Nanobody substitutions against a VOC domain-containing protein

The target was a VOC domain-containing protein: MADYFTHFSCLLDVGTPENAARALDLYNRLSEAGASEEPPSEGFLLSIQPEHGGTQLWMHDDVTGDPERLIQFVKRCATEFGLSGRWGFQYANTCSKPRLDGFGGGAHVLDLATGETVDWIYTDGWLDQTLSDEGGPL

The starting nanobody, numbered sequentially along its chain, was: QVQLQESGGGLVQAGGSLRLSCVASGRTSGIYEDVWFRQAPGKERKFVAAIMGGLTGYAESVKGRFTISRDNAKNTVHLQMNSLKPEDTAVYYCHSRSRYDHGHYWGKGTQVTVSS

The predicted pose of the binder on its target:
């Protein structure tokens, strides 16, 4: 039996220590709402980093993660705290056994003010394009 | 577990449109990434488009012509394919990742044939 995992570790700057505390409160409320799920999970773990004045949230998986929930949380923080600029993260897909399609991942960048994709690099797609005759000049 | 079922393939003339659907059933609440791949005769399976958290990404060969979307209420992912070309001829597969059971799921595929 093979298991498939998604891993990430990233930071979000929410501007002020007050916003960081508010983000932690939001995270805890979402955790309570999801407590009946099996397994119960927000899809990531969150802590406030002490560096840079306590304005940064560290968000990462625990064994595996749910990057969709991560993205939705970031978008909600951006709306509630009026964040702007670009935010991004990278993620890795792995498998507990050697499989041809058991490894991969990507990186996202989004515009915090709009919540829209700036770019998404999907490693399978990049490899396919770069290896094929359909790929443009590098 | 999760089961994926594609539909909407068929024969269409160049310049035409098709809309593919991938319906997920089973333990679908943990799905966080949906991807369309395609496999042309004699070729390897290739990435077409992906959706995660409302964010979308596309292979360069389909940008501006194809649109991926997700209807969460119906657990369905769509691929709208416009301005189809003969080189889009392939079997199209949907693929989903779920945090539940650390799952990785494939549909059986739907044939798209674009005639000139």
């Amino acid at each position: 039996m093979a298991d498939y995992f998604t891993h990430f570790s990233c930071l979000l700057d929410v501007g002020t220590p007050e916003n960081a505390a508010r983000a932690l409160d939001l995270y805890n409320r979402l955790s309570e709402a999801g407590a009946s799920e099996e397994p119960p999970s927000e899809g990531f773990l969150l802590s406030i980093q002490p560096e840079h004045g306590g304005t940064q949230l560290w968000m990462h998986d625990d064994v595996t993660g749910d990057p969709e929930r991560l993205i939705q949380f970031v978008k909600r923080c951006a709306t509630e705290f009026g964040l702007s600029g670009r935010w991004g993260f990278q993620y890795a897909n792995t498998c507990s056994k050697p499989r041809l399609d058991g490894f991969g991942g990507g990186a996202h960048v989004l515009d915090l003010a709009t919540g829209e994709t700036v770019d998404w690099i999907y490693t399978d797609g990049w490899l396919d394009q770069t290896l094929s005759d359909e790929g443009g000049p590098l | 577990q999760v089961q994926l079922q594609e539909s909407g393939g068929g024969l269409v003339q160049a310049g035409g449109s098709l809309r593919l659907s991938c319906v997920a059933s089973g333990r679908t609440s943990g799905i966080y990434e949906d991807v369309w791949f395609r496999q042309a005769p004699g070729k390897e399976r290739k990435f077409v488009a992906a959706i995660m958290g409302g964010l979308t990404g596309y292979a360069e060969s389909v940008k501006g012509r194809f649109t991926i979307s997700r209807d969460n209420a119906k657990n369905t992912v769509h691929l709208q394919m416009n301005s189809l070309k003969p080189e889009d001829t392939a079997v199209y597969y949907c693929h989903s990742r779920s945090r539940y059971d650390h799952g990785h799921y494939w549909g059986k595929g739907t044939q798209v044939t674009v005639s000139s």

All structures and effects here came from predicting the complex and scoring its interface, not from measurement.

The first mutant, L55G with G57L in CDR2, scored above the starting design and became the parent. L55 had rested against target I71, H108, L110 and T117, and glycine gave up that packing. In exchange, L57 lay against target W120 and Y122, where G57 had only grazed W120. Covering these aromatic rings may have been worth more than the old contacts, although neither substitution was tested alone.

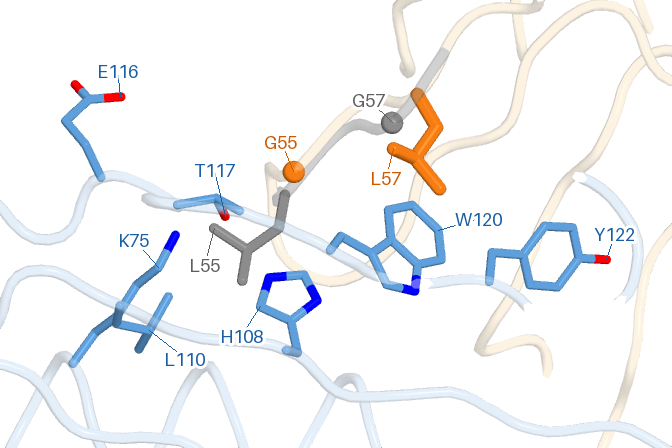
L55G and G57L near target H108, T117, W120 and Y122, with old side chains in gray, new ones in orange and target residues in blue. The close-ups each come from a single predicted structure, whose polar contacts are dashed; some don't hold up in repeat predictions, and the text doesn't count them.

G54H with G55Y scored far below the parent. The two CDR2 glycines had sat lightly against the target, G54 by E68, K75 and T117, and G55 by H108, T117 and W120. The mutant could not be placed reliably, so its contacts were unknown. Two rings may have crowded the loop or cost it a backbone shape that glycine adopts easily.

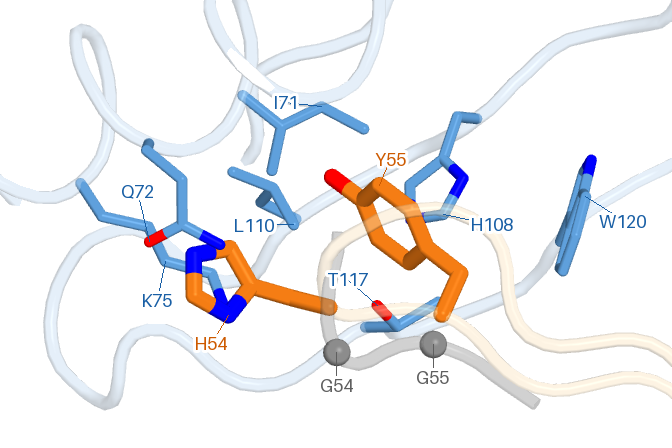
G54H and G55Y laid onto the parent's pose, near target K75, H108, T117 and W120.

Y32I, G53S and Y58F together were computed to be unfavorable. In CDR1, I32 still met target D66 and P67 but lost the tyrosine's hydrogen bond and packing with T6. In CDR2, S53 added packing against target E68 and I71, F58 stayed at the fringe, and neighboring M52 traded target Y91 for I71. These mixed changes singled out no one cause.

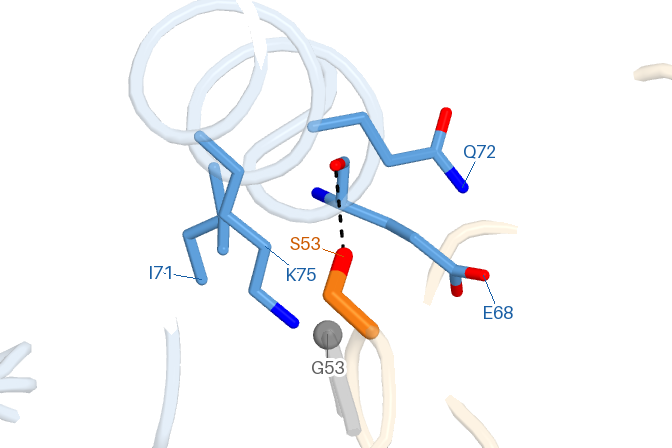
G53S beside target E68, I71, Q72 and K75.

Pairing V35W with I51V put the score far below the parent's. V35 in CDR1 had sat against target Y122, while I51 in CDR2 had only brushed W120. No dependable complex was predicted. Tryptophan may have been too large for the space beside Y122, though an effect of I51V could not be excluded.

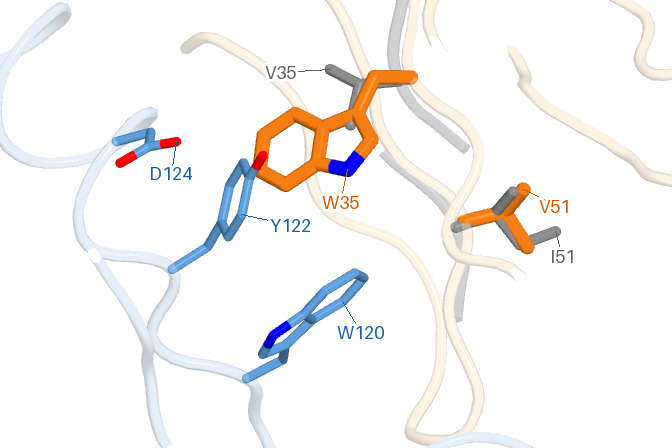
V35W and I51V overlaid on the parent's pose, with target W120, Y122 and D124.

The mutant carrying S29G and G55E scored far below the parent, and its position on the target was uncertain. S29 in CDR1 had made only marginal contact with target E37 and R69. Glycine there could have loosened the loop, while glutamate at 55 would have brought bulk and charge up against target H108, T117 and W120.

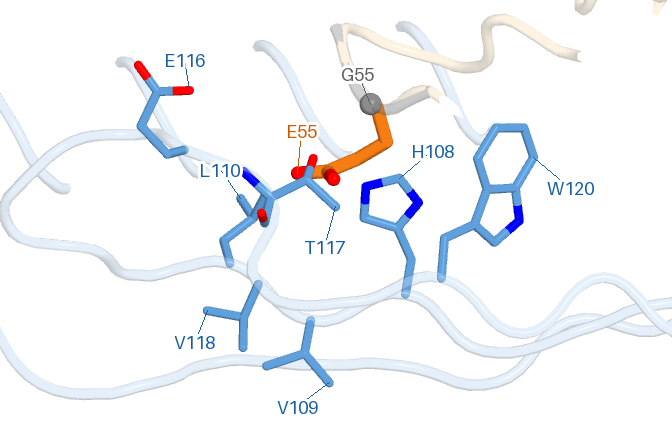
G55E on the parent's pose, near target H108, E116, T117 and W120.

A50V alone scored about level with the parent and was not kept. The larger CDR2 side chain held on to target W120 and also reached Y122, and binder R97 gained a salt bridge to target D124. However, binder V35 lost its contact with Y122, so the packing seemed to be redistributed more than increased.

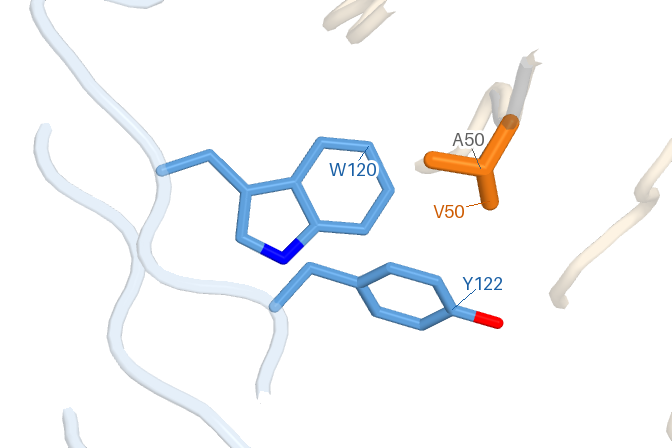
A50V beside target W120 and Y122.

In CDR3, R99Q with Y100D was computed to be unfavorable. R99 had formed salt bridges with target E37 and D66 and a hydrogen bond to the S41 backbone, whereas glutamine kept only the contact with P39. Y100 had lain along target E37, E38 and P39, and aspartate found no steady partner. Removing a positive charge while adding a negative one probably suited this acidic patch poorly.

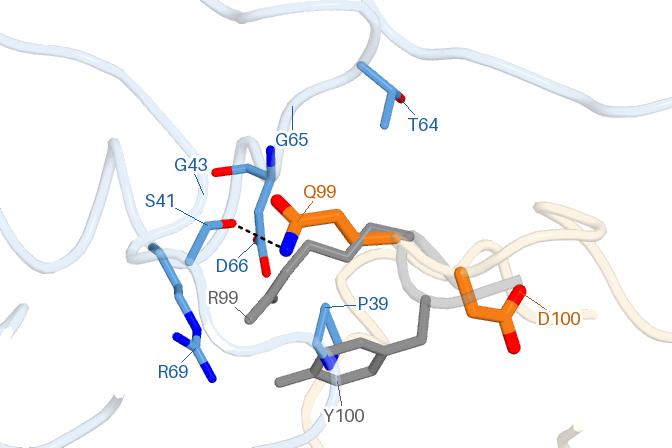
R99Q and Y100D near target P39, S41, D66 and R69.

The single substitution Y32H scored above the parent and was carried forward. Histidine gave up the hydrogen bond to target T6 but stayed against T6, D66 and P67, and it also reached E68. Elsewhere, binder R27 gained a hydrogen bond to the target E38 backbone and binder M52 regained target I71, while binder H104 lost a hydrogen bond to target D101. The tyrosine hydroxyl was evidently dispensable, and a smaller polar ring may have fitted this acidic edge better.

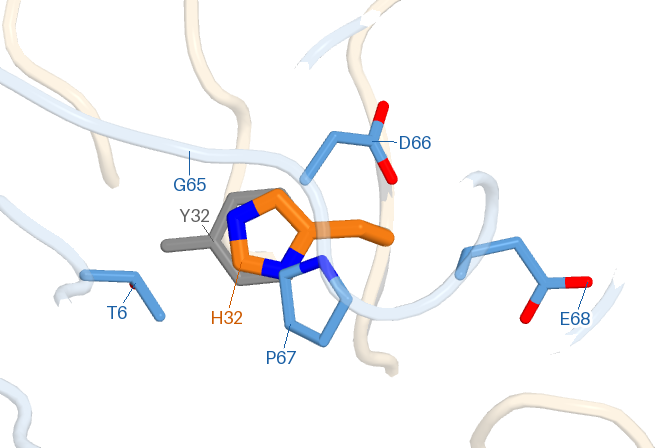
Y32H beside target T6, D66, P67 and E68.

V35F with T56M scored far below this new parent and gave no trustworthy pose. T56 in CDR2 had only skimmed target W120, whereas V35 had been seated against Y122. This second aromatic replacement at 35 again suggested limited room, though both had come with another substitution.

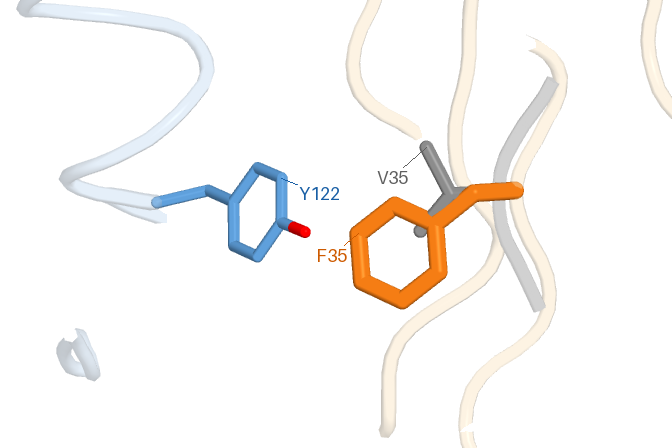
V35F superimposed on the parent's pose, next to target Y122.

T56P, Y100S and H104S were computed to be favorable as a set, and this mutant became the parent. P56 made a backbone hydrogen bond to target W120, perhaps helped by proline's rigidity. In CDR3, S100 stayed against target P39 but lost the tyrosine's hydrogen bond to its backbone, while S104 kept target Y4 and added a hydrogen bond to target D101. In CDR1, R27 switched to a salt bridge with target E38, S29 bonded to that residue's backbone, and E33 gained a hydrogen bond to target N93. The added polar contacts may explain the gain, but no single substitution could be credited.

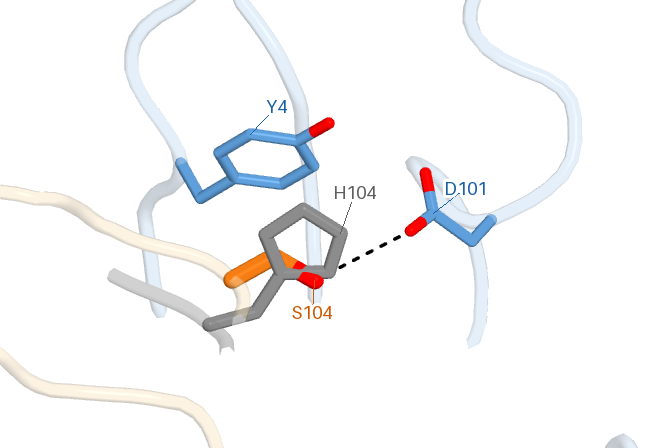
H104S beside target Y4 and D101.

On its own, G53R scored far below the parent. The backbone of G53 had been hydrogen bonded to E68 and K75 on a target helix, and with arginine no reliable complex emerged. Serine had preserved a pose earlier, so the likely trouble was a long side chain so close to the helix, possibly with repulsion from K75.

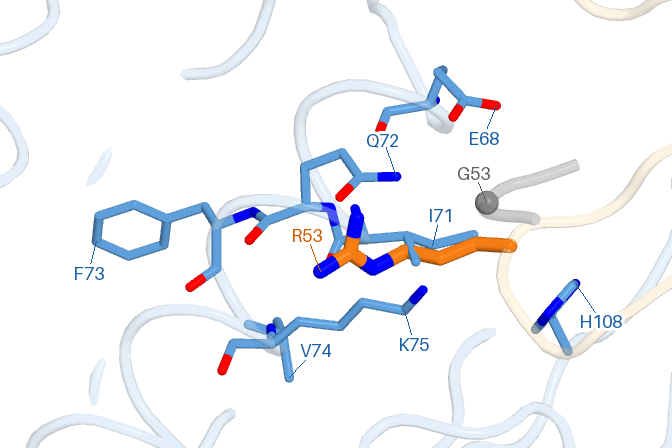
G53R laid onto the parent's pose, by target E68, I71, Q72 and K75.

R99G with S104I left the score essentially unchanged, and the parent was retained. Glycine replaced the arginine's contacts, including its salt bridge to target D66, with a backbone hydrogen bond to T64. I104 touched target Y4 and D101 without the serine's hydrogen bond. New CDR1 contacts with target E37, E38 and P39 may have compensated. Despite its many contacts, R99 was not essential in this setting.

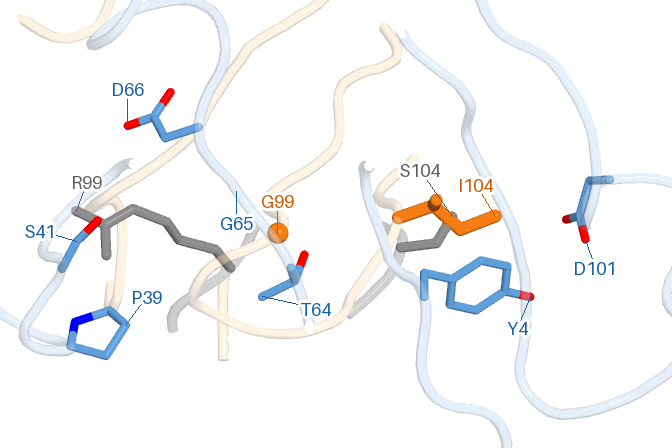
R99G and S104I with target Y4, S41, T64, D66 and D101.

The combination of E33T, R99T and H102W was computed to be strongly unfavorable, with no credible placement. E33 had hydrogen bonded to target N93 and Y122. H102 in CDR3 had nestled among target D3, F5 and T64 while pairing its backbone with that of Y4. Since R99 had proved replaceable, losing the glutamate's bonds or crowding the histidine's site seemed the likelier cause.

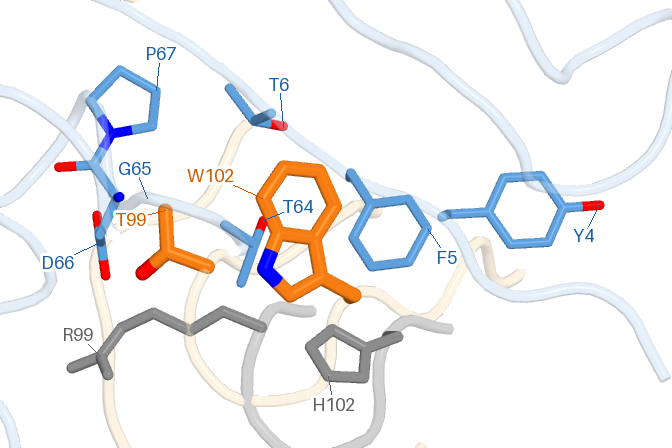
H102W and R99T on the parent's pose, near target Y4, F5, T64 and D66.

With S29A, A50T and R97K, the mutant scored far below the parent and had no well-defined pose. R97 in CDR3 had lain against target Y4 and N93 and hydrogen bonded to the target backbone at F5, T94, D101 and G102. Lysine's single amine could hardly reproduce what the broad guanidinium group did there. Alanine also removed the hydroxyl at 29, near target E38, and threonine put a polar group by target W120, so the cause may have been shared.

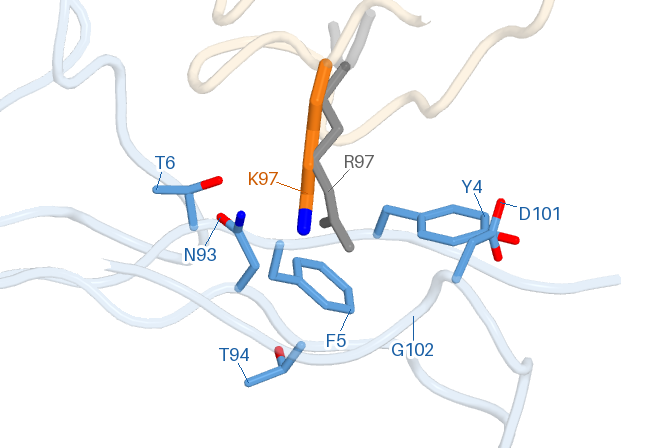
R97K overlaid on the parent's pose, among target F5, N93, T94, D101 and G102.

R97S with H102L was computed to be strongly unfavorable. Both original residues had held the target's N-terminal stretch around Y4 and F5, and the mutant's contacts could not be established. Serine was presumably too short to reach the arginine's backbone partners, and leucine lacked the histidine's flat, polar ring.

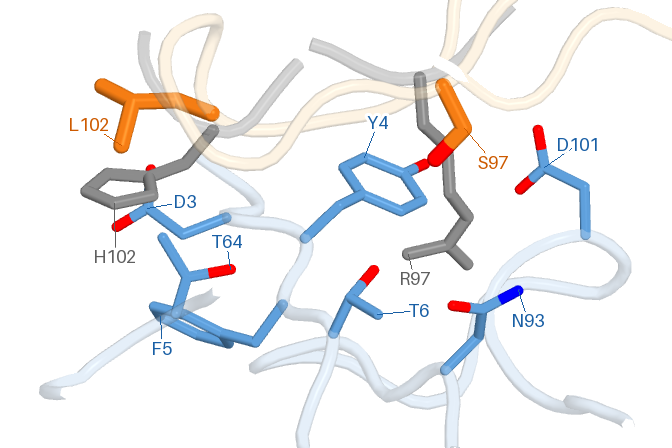
R97S and H102L on the parent's pose, with target D3, Y4, F5, T64 and N93.

G54L, R97K and D101Y together scored far below the parent, leaving the pose unresolved. Binder G54 had been only just in contact with target E68, and binder D101 with target D3, so R97 had the most to lose. Its replacement was again a plausible cause, although the two bulkier residues could also have distorted their loops.

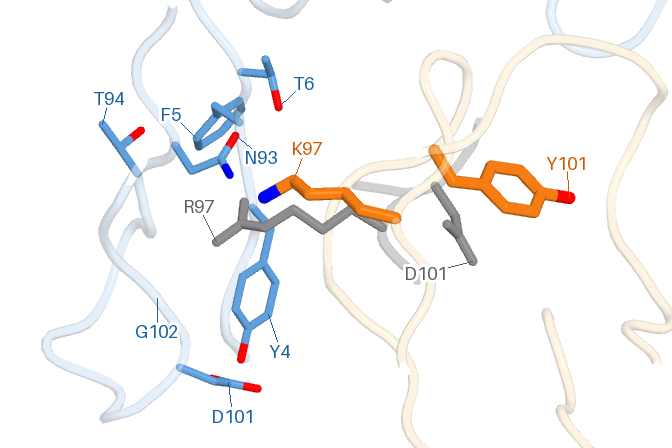
Binder R97K and D101Y superimposed on the parent's pose, near target Y4, F5, T94 and G102.

The mutant with S29H, E33S and L57T scored far below the parent and could not be positioned with confidence. S29 had bonded to the target E38 backbone, E33 had bonded to target N93 and Y122, and L57 had covered target W120 and Y122. Shortening two side chains that met Y122 may have undermined that patch, though histidine at 29 could have contributed.

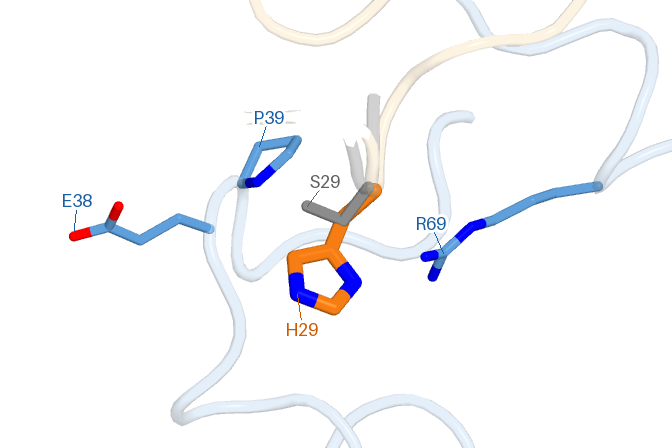
S29H laid onto the parent's pose, beside target E38, P39 and R69.

The best design overall carried Y32H, L55G, T56P, G57L, Y100S and H104S. It scored far above the starting nanobody, and its interface was predicted with confidence.

Its sequence was: QVQLQESGGGLVQAGGSLRLSCVASGRTSGIHEDVWFRQAPGKERKFVAAIMGGGPLYAESVKGRFTISRDNAKNTVHLQMNSLKPEDTAVYYCHSRSRSDHGSYWGKGTQVTVSS

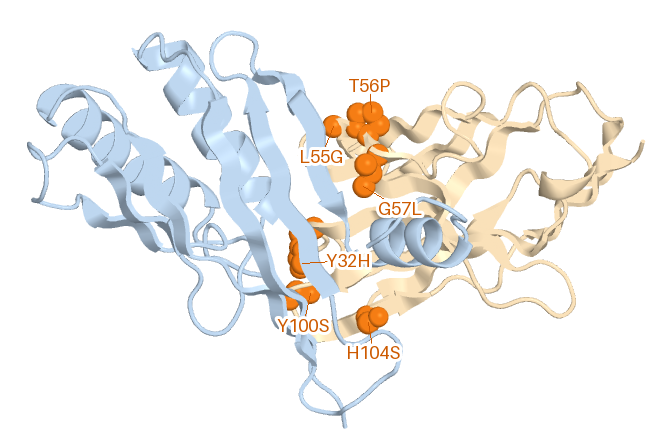
The final complex, with the target in pale blue, the binder in pale orange and side chains that differ from the start as orange spheres.

For this target, the predictions favored covering W120 and Y122 with modest hydrophobic side chains at binder V35, A50, M52 and L57, supported by framework F47. They favored a CDR2 with glycines at 53 to 55 and proline at 56, which approached the target through backbone hydrogen bonds, and a histidine at 32 beside target T6, D66 and P67. The apparent polar anchors were binder R97, reaching several target backbone groups, binder E33, bonding to target N93 and Y122, and binder H102, against the target's N-terminal stretch, although these were only ever changed in combinations. Binder positions 99, 100 and 104 were more forgiving, and serine sufficed at the latter two.

The predictions argued most directly against arginine at 53. On the evidence of combined substitutions, they also disfavored aromatic rings at 35, bulky or charged residues at 54 and 55, replacing R97 even with lysine, and making CDR3 more negative beside target E37, E38 and D66.